Client: The target is a response regulator from Nitrospirales, possibly just one domain of it.

Target sequence: MSIRPPQNIYILLVDDDPAVRRSTRLILEHEGYNCREADGGVEALTLLDEGLSVDVIVTDLHMPIINGLNFLKALSYRVHGQGIRIILMSGNLNKDIERQLLEWGAFAILEKPLDYPKFLMALSLALEDPQLNS

Starting binder: SDEADDAALIAEFRATLDAFEAGFARGDAPDQGITSEEDARAEISRISQRFVDRMEEARRERRRRRQ

Co-folded model of the target and the binder:
């Protein structure tokens, strides 16, 4: 009913770079969040299809095999109606692409390398959904 | 404390990434070397791996002291 503490919050981290993914996990765990990892889009979708329950998905847009917009659509389909918000990360964005991604369901889009205060703020805002707060 | 030790490594990691981004954005080597997102991504990956290695070593040392 109230705001959940970070220790009860689960984040799915999706990034094909193991060093970047693991460093992000260490920072989030230091903040009290729980994390699950996926090394790419296929593994992320498989975990969700198998019933993985998370509160926020944080994913890199540039990964082998699956393009970022099609991946965003596949994620959005799987989390539709569950109050789960999707934060995207990319090292190469322009305003037209950003607008399209927001229209297709991204809650926030962050540039890489992550500015961690901005990242933690975006994560906090993604968790303010009324269903998460009710 | 273990939390303060981790915080120091995290702060060092953030500062290293900030310094890299600032130098890259200024074009400190305008004629060259790092010319693309791929070069920048590789350097960020290397910086991240060093941080991970140091955090994991710190965790191993804490575990050894408990035994």
């Amino acid at each position: 009913m109230s705001i959940r503490p970070p220790q009860n919050i689960y984040i799915l981290l999706v990034d094909d770079d193991p060093a970047v993914r693991r460093s992000t996990r260490l920072i989030l765990e230091h903040e009290g969040y729980n994390c699950r990892e996926a090394d790419g889009g296929v593994e992320a979708l498989t975990l969700l299809d198998e019933g993985l329950s998370v509160d926020v998905i944080v994913t890199d847009l540039h990964m082998p095999i699956i393009n970022g917009l099609n991946f965003l659509k596949a994620l959005s389909y799987r989390v539709h109606g569950q109050g789960i918000r999707i934060i995207l990360m990319s090292g190469n964005l322009n305003k037209d692409i950003e607008r399209q991604l927001l229209e297709w369901g991204a809650f926030a889009i962050l540039e890489k390398p992550l500015d961690y205060p901005k990242f933690l703020m975006a994560l906090s805002l993604a968790l303010e959904d009324p269903q998460l707060n009710s | 404390s273990d939390e303060a030790d981790d915080a120091a490594l995290i702060a060092e990691f953030r500062a290293t990434l900030d310094a890299f981004e600032a130098g890259f954005a200024r074009g400190d080597a305008p004629d060259q070397g790092i010319t693309s997102e791929e070069d920048a991504r590789a350097e960020i990956s290397r910086i991240s791996q060093r941080f991970v290695d140091r955090m994991e070593e710190a965790r191993r040392e804490r575990r050894r002291r408990r035994q």

Consultant: No binder here has been made or tested, so all structures and binding effects are predictions.

Client: True or false: the first trial, E3R with R14F, would outperform the starting binder.

Consultant: True, it is predicted to bind better and becomes the current lead. In the binder's first helix, E3 only grazes target H30, whereas R3 rests against it and hydrogen-bonds to its backbone. R14 lies on target Y116 and P117, while F14 meets I27, L114 and Y116, a plausible home for an aromatic ring. Either replacement could explain the gain.

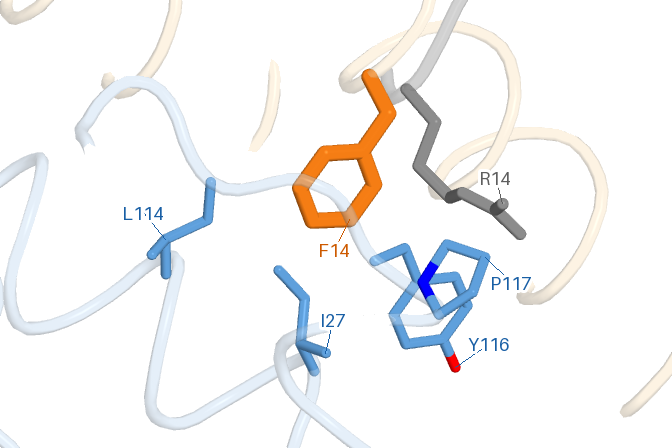
R14F beside target I27, L114, Y116 and P117, with the old side chain gray, the new orange and the target blue. Here and below, any dashes link polar atoms that lie close in one sampled model; the text follows the consensus of the predictions, so the two can differ.

Client: How do F13L and M55F alter recognition of the target?

Consultant: Predicted recognition worsens sharply. Binder F13 sits against target S23 and I27, but the smaller leucine hardly reaches I27. F55, in the second helix, keeps methionine's contact with target L26. The binder also shifts, and its R59 loses a salt bridge to target E29.

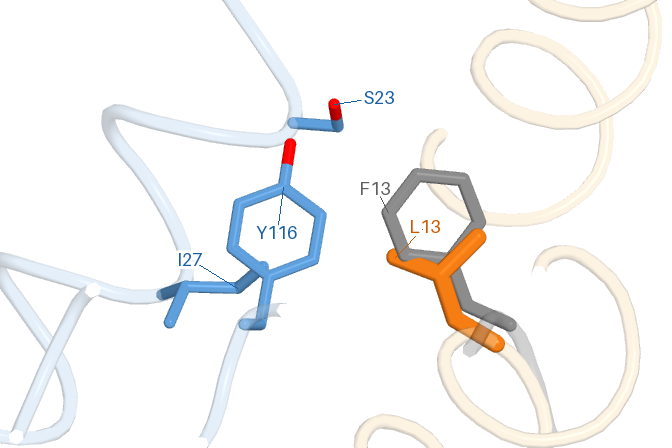
F13L with target S23, I27 and Y116.

Client: Should S48T with F51M bind worse than the current lead?

Consultant: Yes, far worse, with no reliable pose predicted. Binder S48 nestles against target A19 and V20, and F51 covers S23, L26 and I27. Threonine's branch may crowd the first spot, or methionine may substitute poorly for the broad ring.

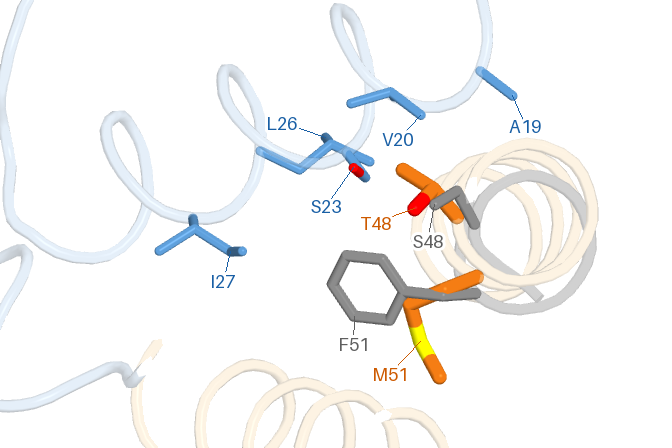
S48T and F51M overlaid on the earlier pose, with target A19, V20, S23, L26 and I27.

Client: True or false: L17E with R59I would beat the current lead.

Consultant: False, it is expected to underperform. Binder L17 leans on target P113, while glutamate only brushes L114. Isoleucine cannot keep R59's salt bridge to target E29 and scarcely meets L26. Both hydrophobic packing and a charge pair are lost.

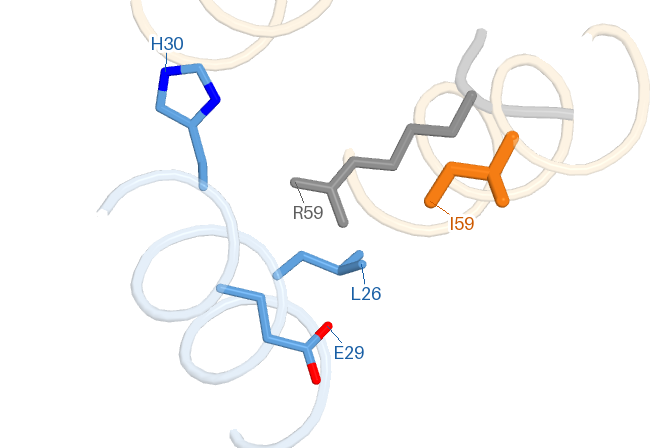
R59I with target L26, E29 and H30.

Client: What do F14W and V52W do to recognition?

Consultant: It deteriorates greatly in the prediction, leaving no trustworthy pose. Binder F14 already meets target I27, L114 and Y116, and V52 fits against R22, S23 and L26. Tryptophan may be too bulky, particularly in place of a small valine.

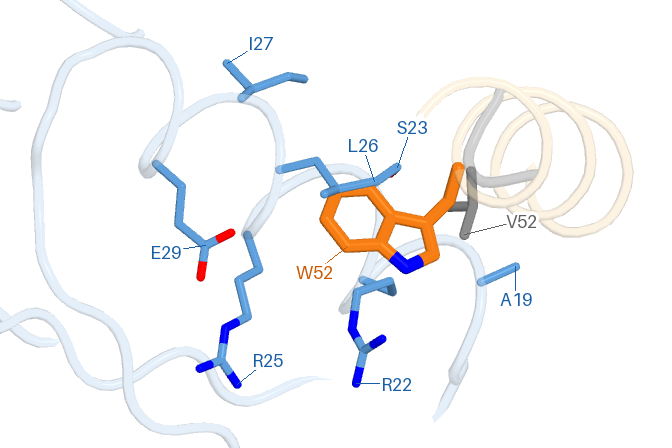
V52W overlaid on the earlier pose, with target A19, R22, S23, R25, L26, I27 and E29.

Client: Should F14L with Q32G bind worse?

Consultant: No, predicted binding is about the same, so the current lead stays. Binder L14 keeps target Y116 but gives up I27 and L114, suggesting that the ring's extra reach is dispensable. Binder position 32, in a loop, makes no lasting target contact with either residue.

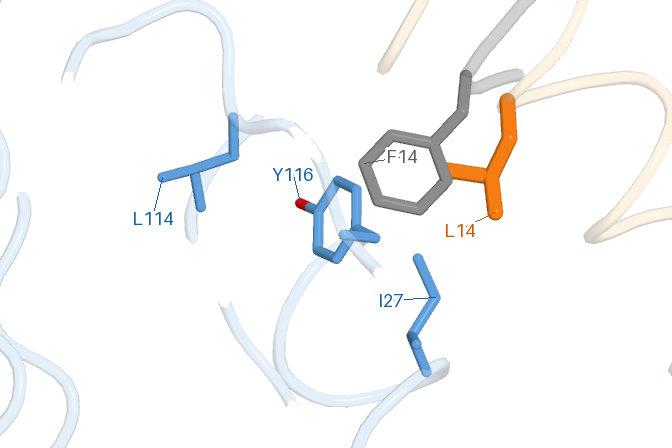
F14L with target I27, L114 and Y116.

Client: True or false: F14K with F51L would outperform the current lead.

Consultant: False, it is predicted to fall far behind, with no dependable pose. Lysine puts a charge where binder F14 meets target I27, L114 and Y116. However, the starting binder accommodates arginine there, so losing F51's ring over target L26 and I27 may matter more.

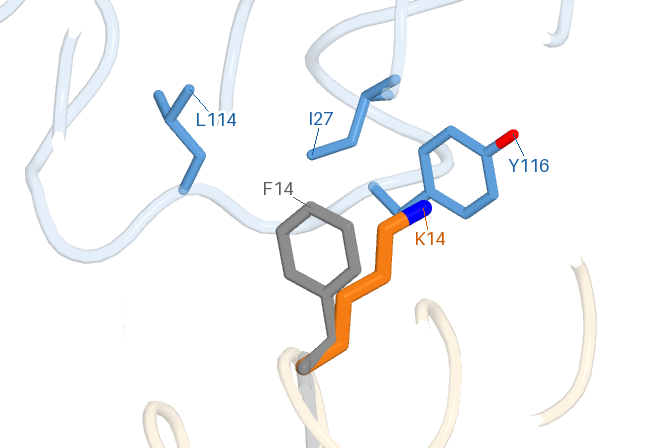
F14K overlaid on the earlier pose, with target I27, L114 and Y116.

Client: How do I10T and R59F change recognition?

Consultant: Modelled recognition is much poorer, and no convincing pose emerges. Binder I10 lies against target I27, H30 and Y116, which the smaller, polar threonine may cover badly. Phenylalanine also lacks the charge that pairs binder R59 with target E29.

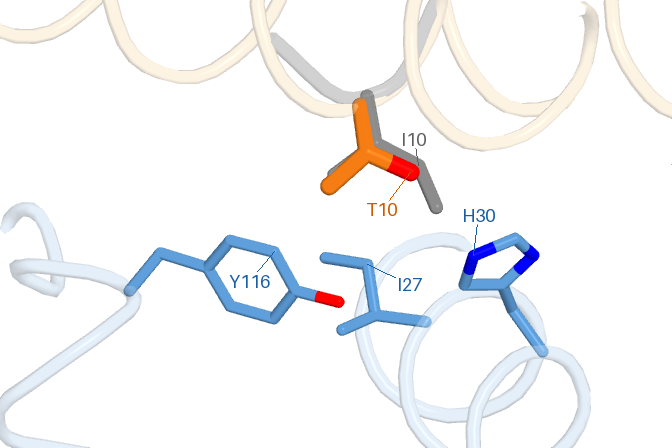
I10T overlaid on the earlier pose, with target I27, H30 and Y116.

Client: Should E21R with E56D bind worse?

Consultant: No, it is predicted to bind better and becomes the current lead. Binder E21 touches target P113 but sits near the similarly charged E111. R21 removes that likely repulsion, hydrogen-bonds to the backbone of target P113 and L114, and rests on P113 and D115. Binder D56 preserves E56's salt bridge to target R22. The contacts point toward R21, though neither replacement is assessed alone.

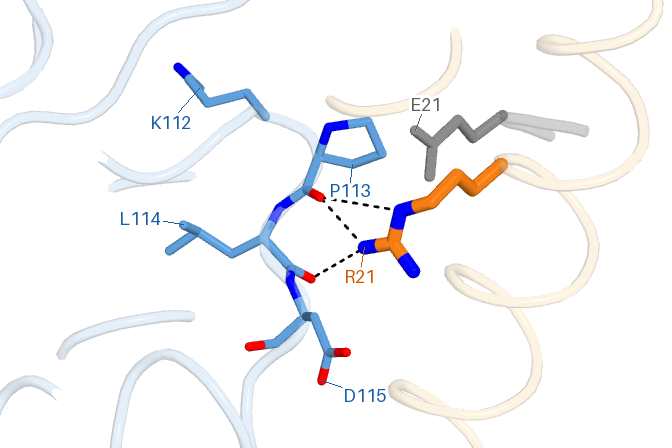
E21R with target K112, P113, L114 and D115.

Client: True or false: R3H with R21N would surpass the current lead.

Consultant: False, the prediction is roughly a tie, and neither is kept. Binder H3 retains the backbone bond to target H30 and adds a hydrogen bond to its side chain. N21 still touches target P113 but loses arginine's backbone bonds. These changes may offset each other, or both may matter little.

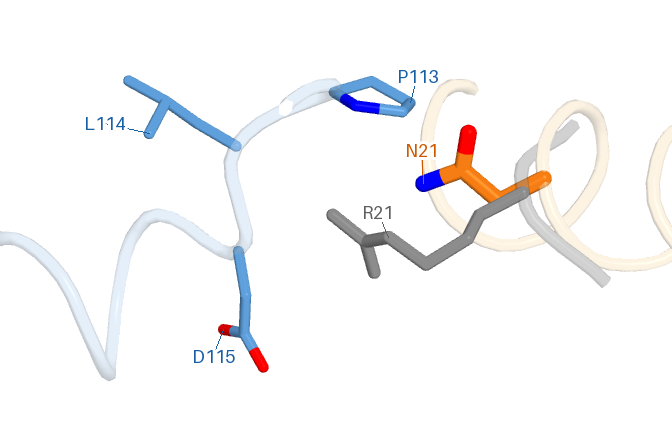
R21N with target P113, L114 and D115.

Client: How do R21D and S48H affect recognition?

Consultant: Predicted recognition worsens. Binder D21 keeps only the contact with target P113 and returns a negative charge to an acidic neighborhood. H48 adds target S23 to A19 and V20, but binder F13 loses S23, so the larger side chain may be intruding.

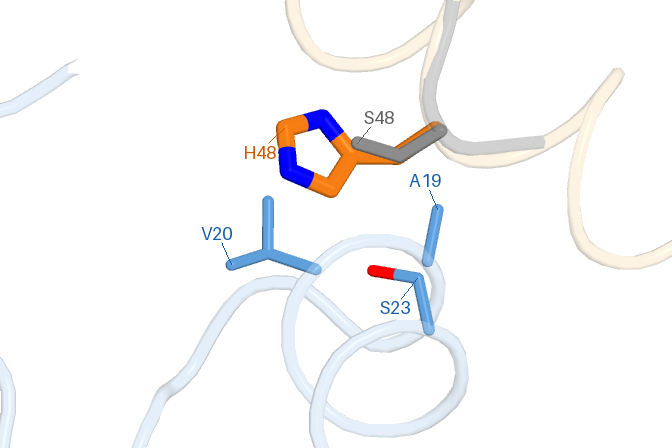
S48H with target A19, V20 and S23.

Client: Should S48Q with Q49N bind worse?

Consultant: Yes, it is expected to be weaker. Binder Q48 keeps target V20 but loses A19, which the shortened N49 now only skims. Binder S45 also loses its hydrogen bond to target D17, suggesting that this stretch of helix sits less snugly.

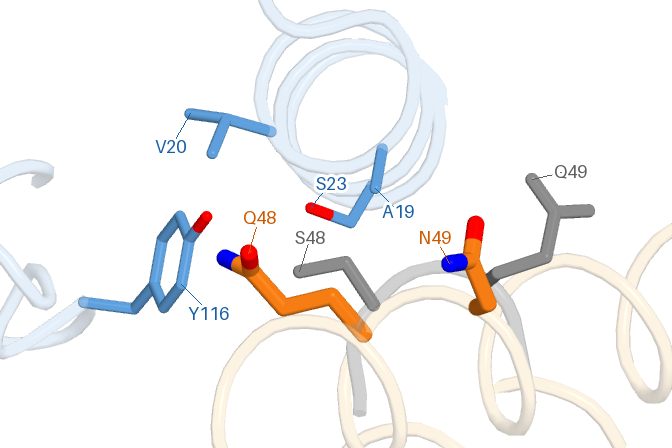
S48Q and Q49N with target A19, V20, S23 and Y116.

Client: True or false: E37Y with S48V would outperform the current lead.

Consultant: False, it is predicted to do far worse, without a credible pose. Binder E37 only grazes target G91 and N92. Valine, branched like threonine, may fit poorly where S48 meets target A19 and V20, although the tyrosine could also contribute.

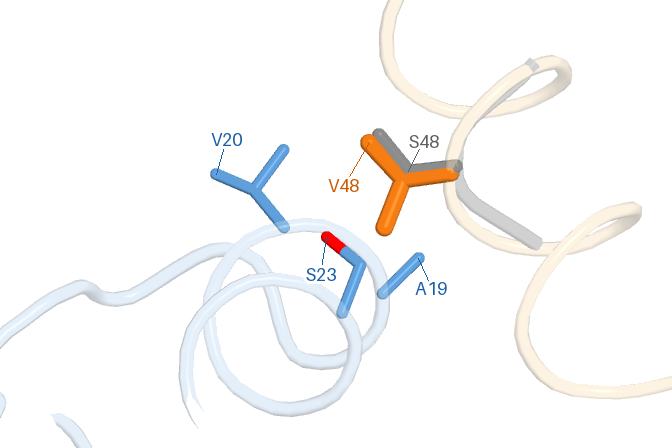
S48V overlaid on the earlier pose, with target A19, V20 and S23.

Client: How do L17F and S48D alter recognition?

Consultant: It suffers badly in the prediction. Binder F17 extends leucine's contact with target Y116 to P113 and L114, D48 adds target S23, and binder R41 gains target H62. Those extra contacts do not explain the decline. Pressing aspartate's charge against nonpolar target A19 and V20 may be costly.

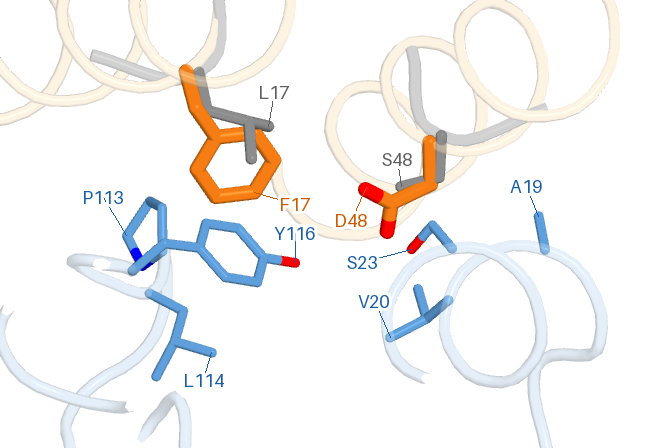
S48D and L17F with target A19, V20, S23, P113, L114 and Y116.

Client: Should S45N with M55K bind worse?

Consultant: Yes, predicted binding is far worse, and the binder docks differently. S45's hydrogen bond to target D17 disappears, and N45 finds no stable partner. K55 leaves target L26 to lie against S124 and L125, hydrogen-bonding to S124. Losing a polar anchor, a hydrophobic contact or both may unseat the original pose.

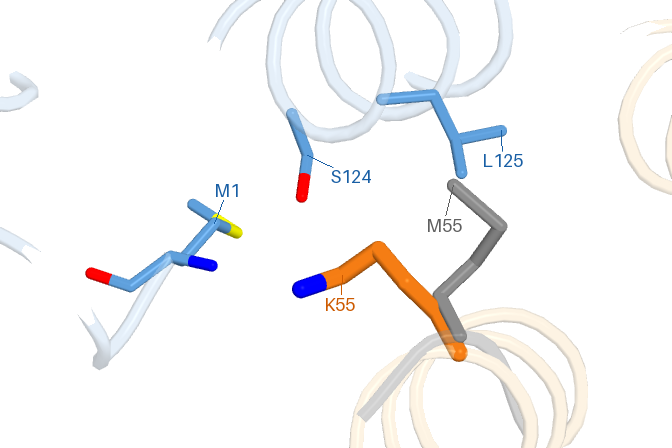
M55K with target M1, S124 and L125, the old binder overlaid on the new pose.

Client: True or false: A7F with F20Y would beat the current lead.

Consultant: False, it is expected to fare far worse, and its placement is uncertain. Binder A7 only brushes target H30, and F20 hardly meets P113. Such light contacts do not explain the loss, though there may be little room for added bulk.

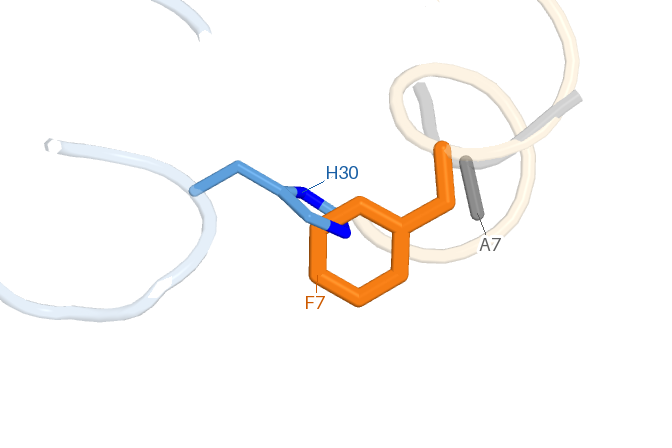
A7F overlaid on the earlier pose, with target H30.

Client: What do D6H and E37S do to recognition?

Consultant: Computed recognition drops steeply, with no reliable pose. Binder D6 only skims target H30, as E37 does G91 and N92. Both replacements remove a negative charge, but the contacts offer no clear cause.

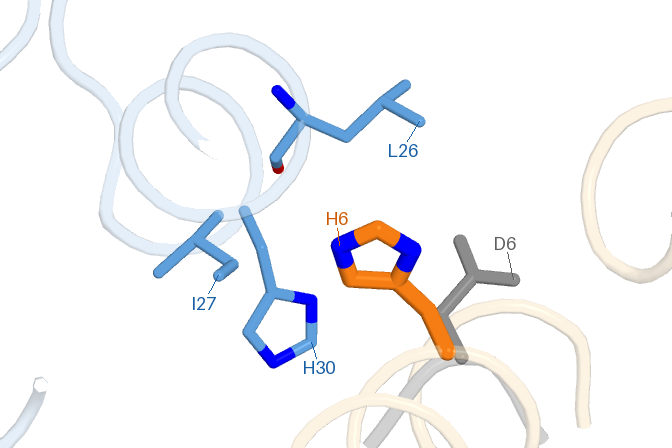
D6H overlaid on the earlier pose, with target L26, I27 and H30.

Client: Should F13L with Q49W bind worse?

Consultant: Yes, it is predicted to trail the current lead. Binder F13 covers target S23, I27 and Y116, while leucine only grazes the latter pair. W49 adds target P18 to A19, but binder D56 loses its salt bridge to R22. Both trials containing F13L decline, suggesting that the ring matters.

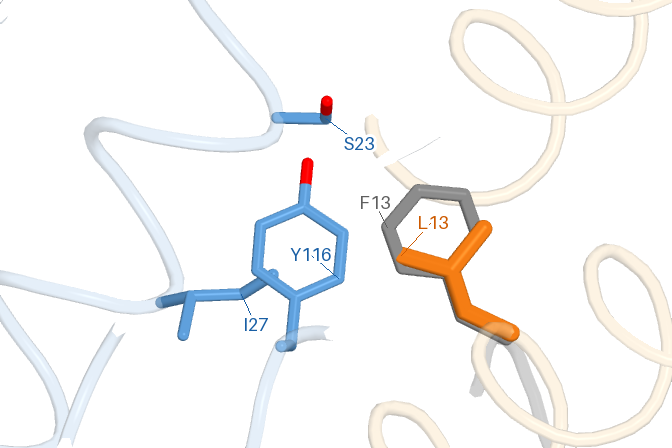
F13L with target S23, I27 and Y116.

Client: Which design comes out best, and what does this target want?

Consultant: The best carries E3R, R14F, E21R and E56D. It is predicted to bind better than the start, with a confidently modelled interface.

Final binder: SDRADDAALIAEFFATLDAFRAGFARGDAPDQGITSEEDARAEISRISQRFVDRMDEARRERRRRRQ

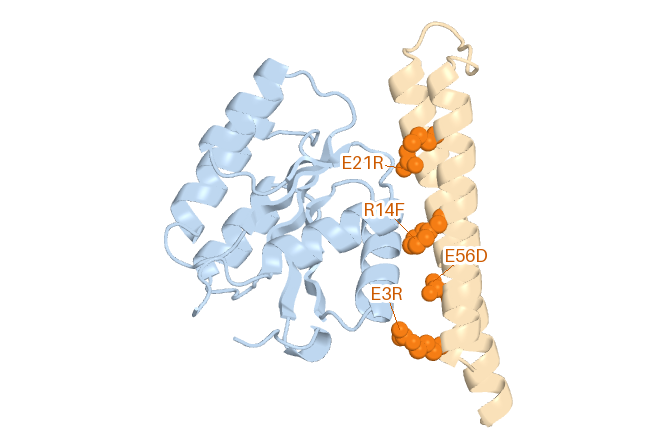
The final complex, with the target pale blue, the binder pale orange and side chains that differ from the start as orange spheres.

Consultant: The predictions favor hydrophobic coverage of target L26, I27, P113 and Y116, supplied by binder I10, F13, F14, L17, I44, F51 and M55. Phenylalanine looks preferable at 13 and 51, while leucine also appears acceptable at 14. Compact binder side chains suit the neighboring helical surface: S48 against target A19 and V20, and V52 against R22 and S23.

Around that core, they favor binder S45 bonding to target D17, an acid at 56 facing target R22, and hydrogen-bond donors at 3 and 21 for the target's backbone. Arginine serves at both, with H3 plus N21 a comparable alternative.

They discourage larger, branched or charged residues at binder position 48, tryptophan at 52, acids at 17 or 21, and removing R59's charge. Because replacements come in pairs, each preference remains an inference.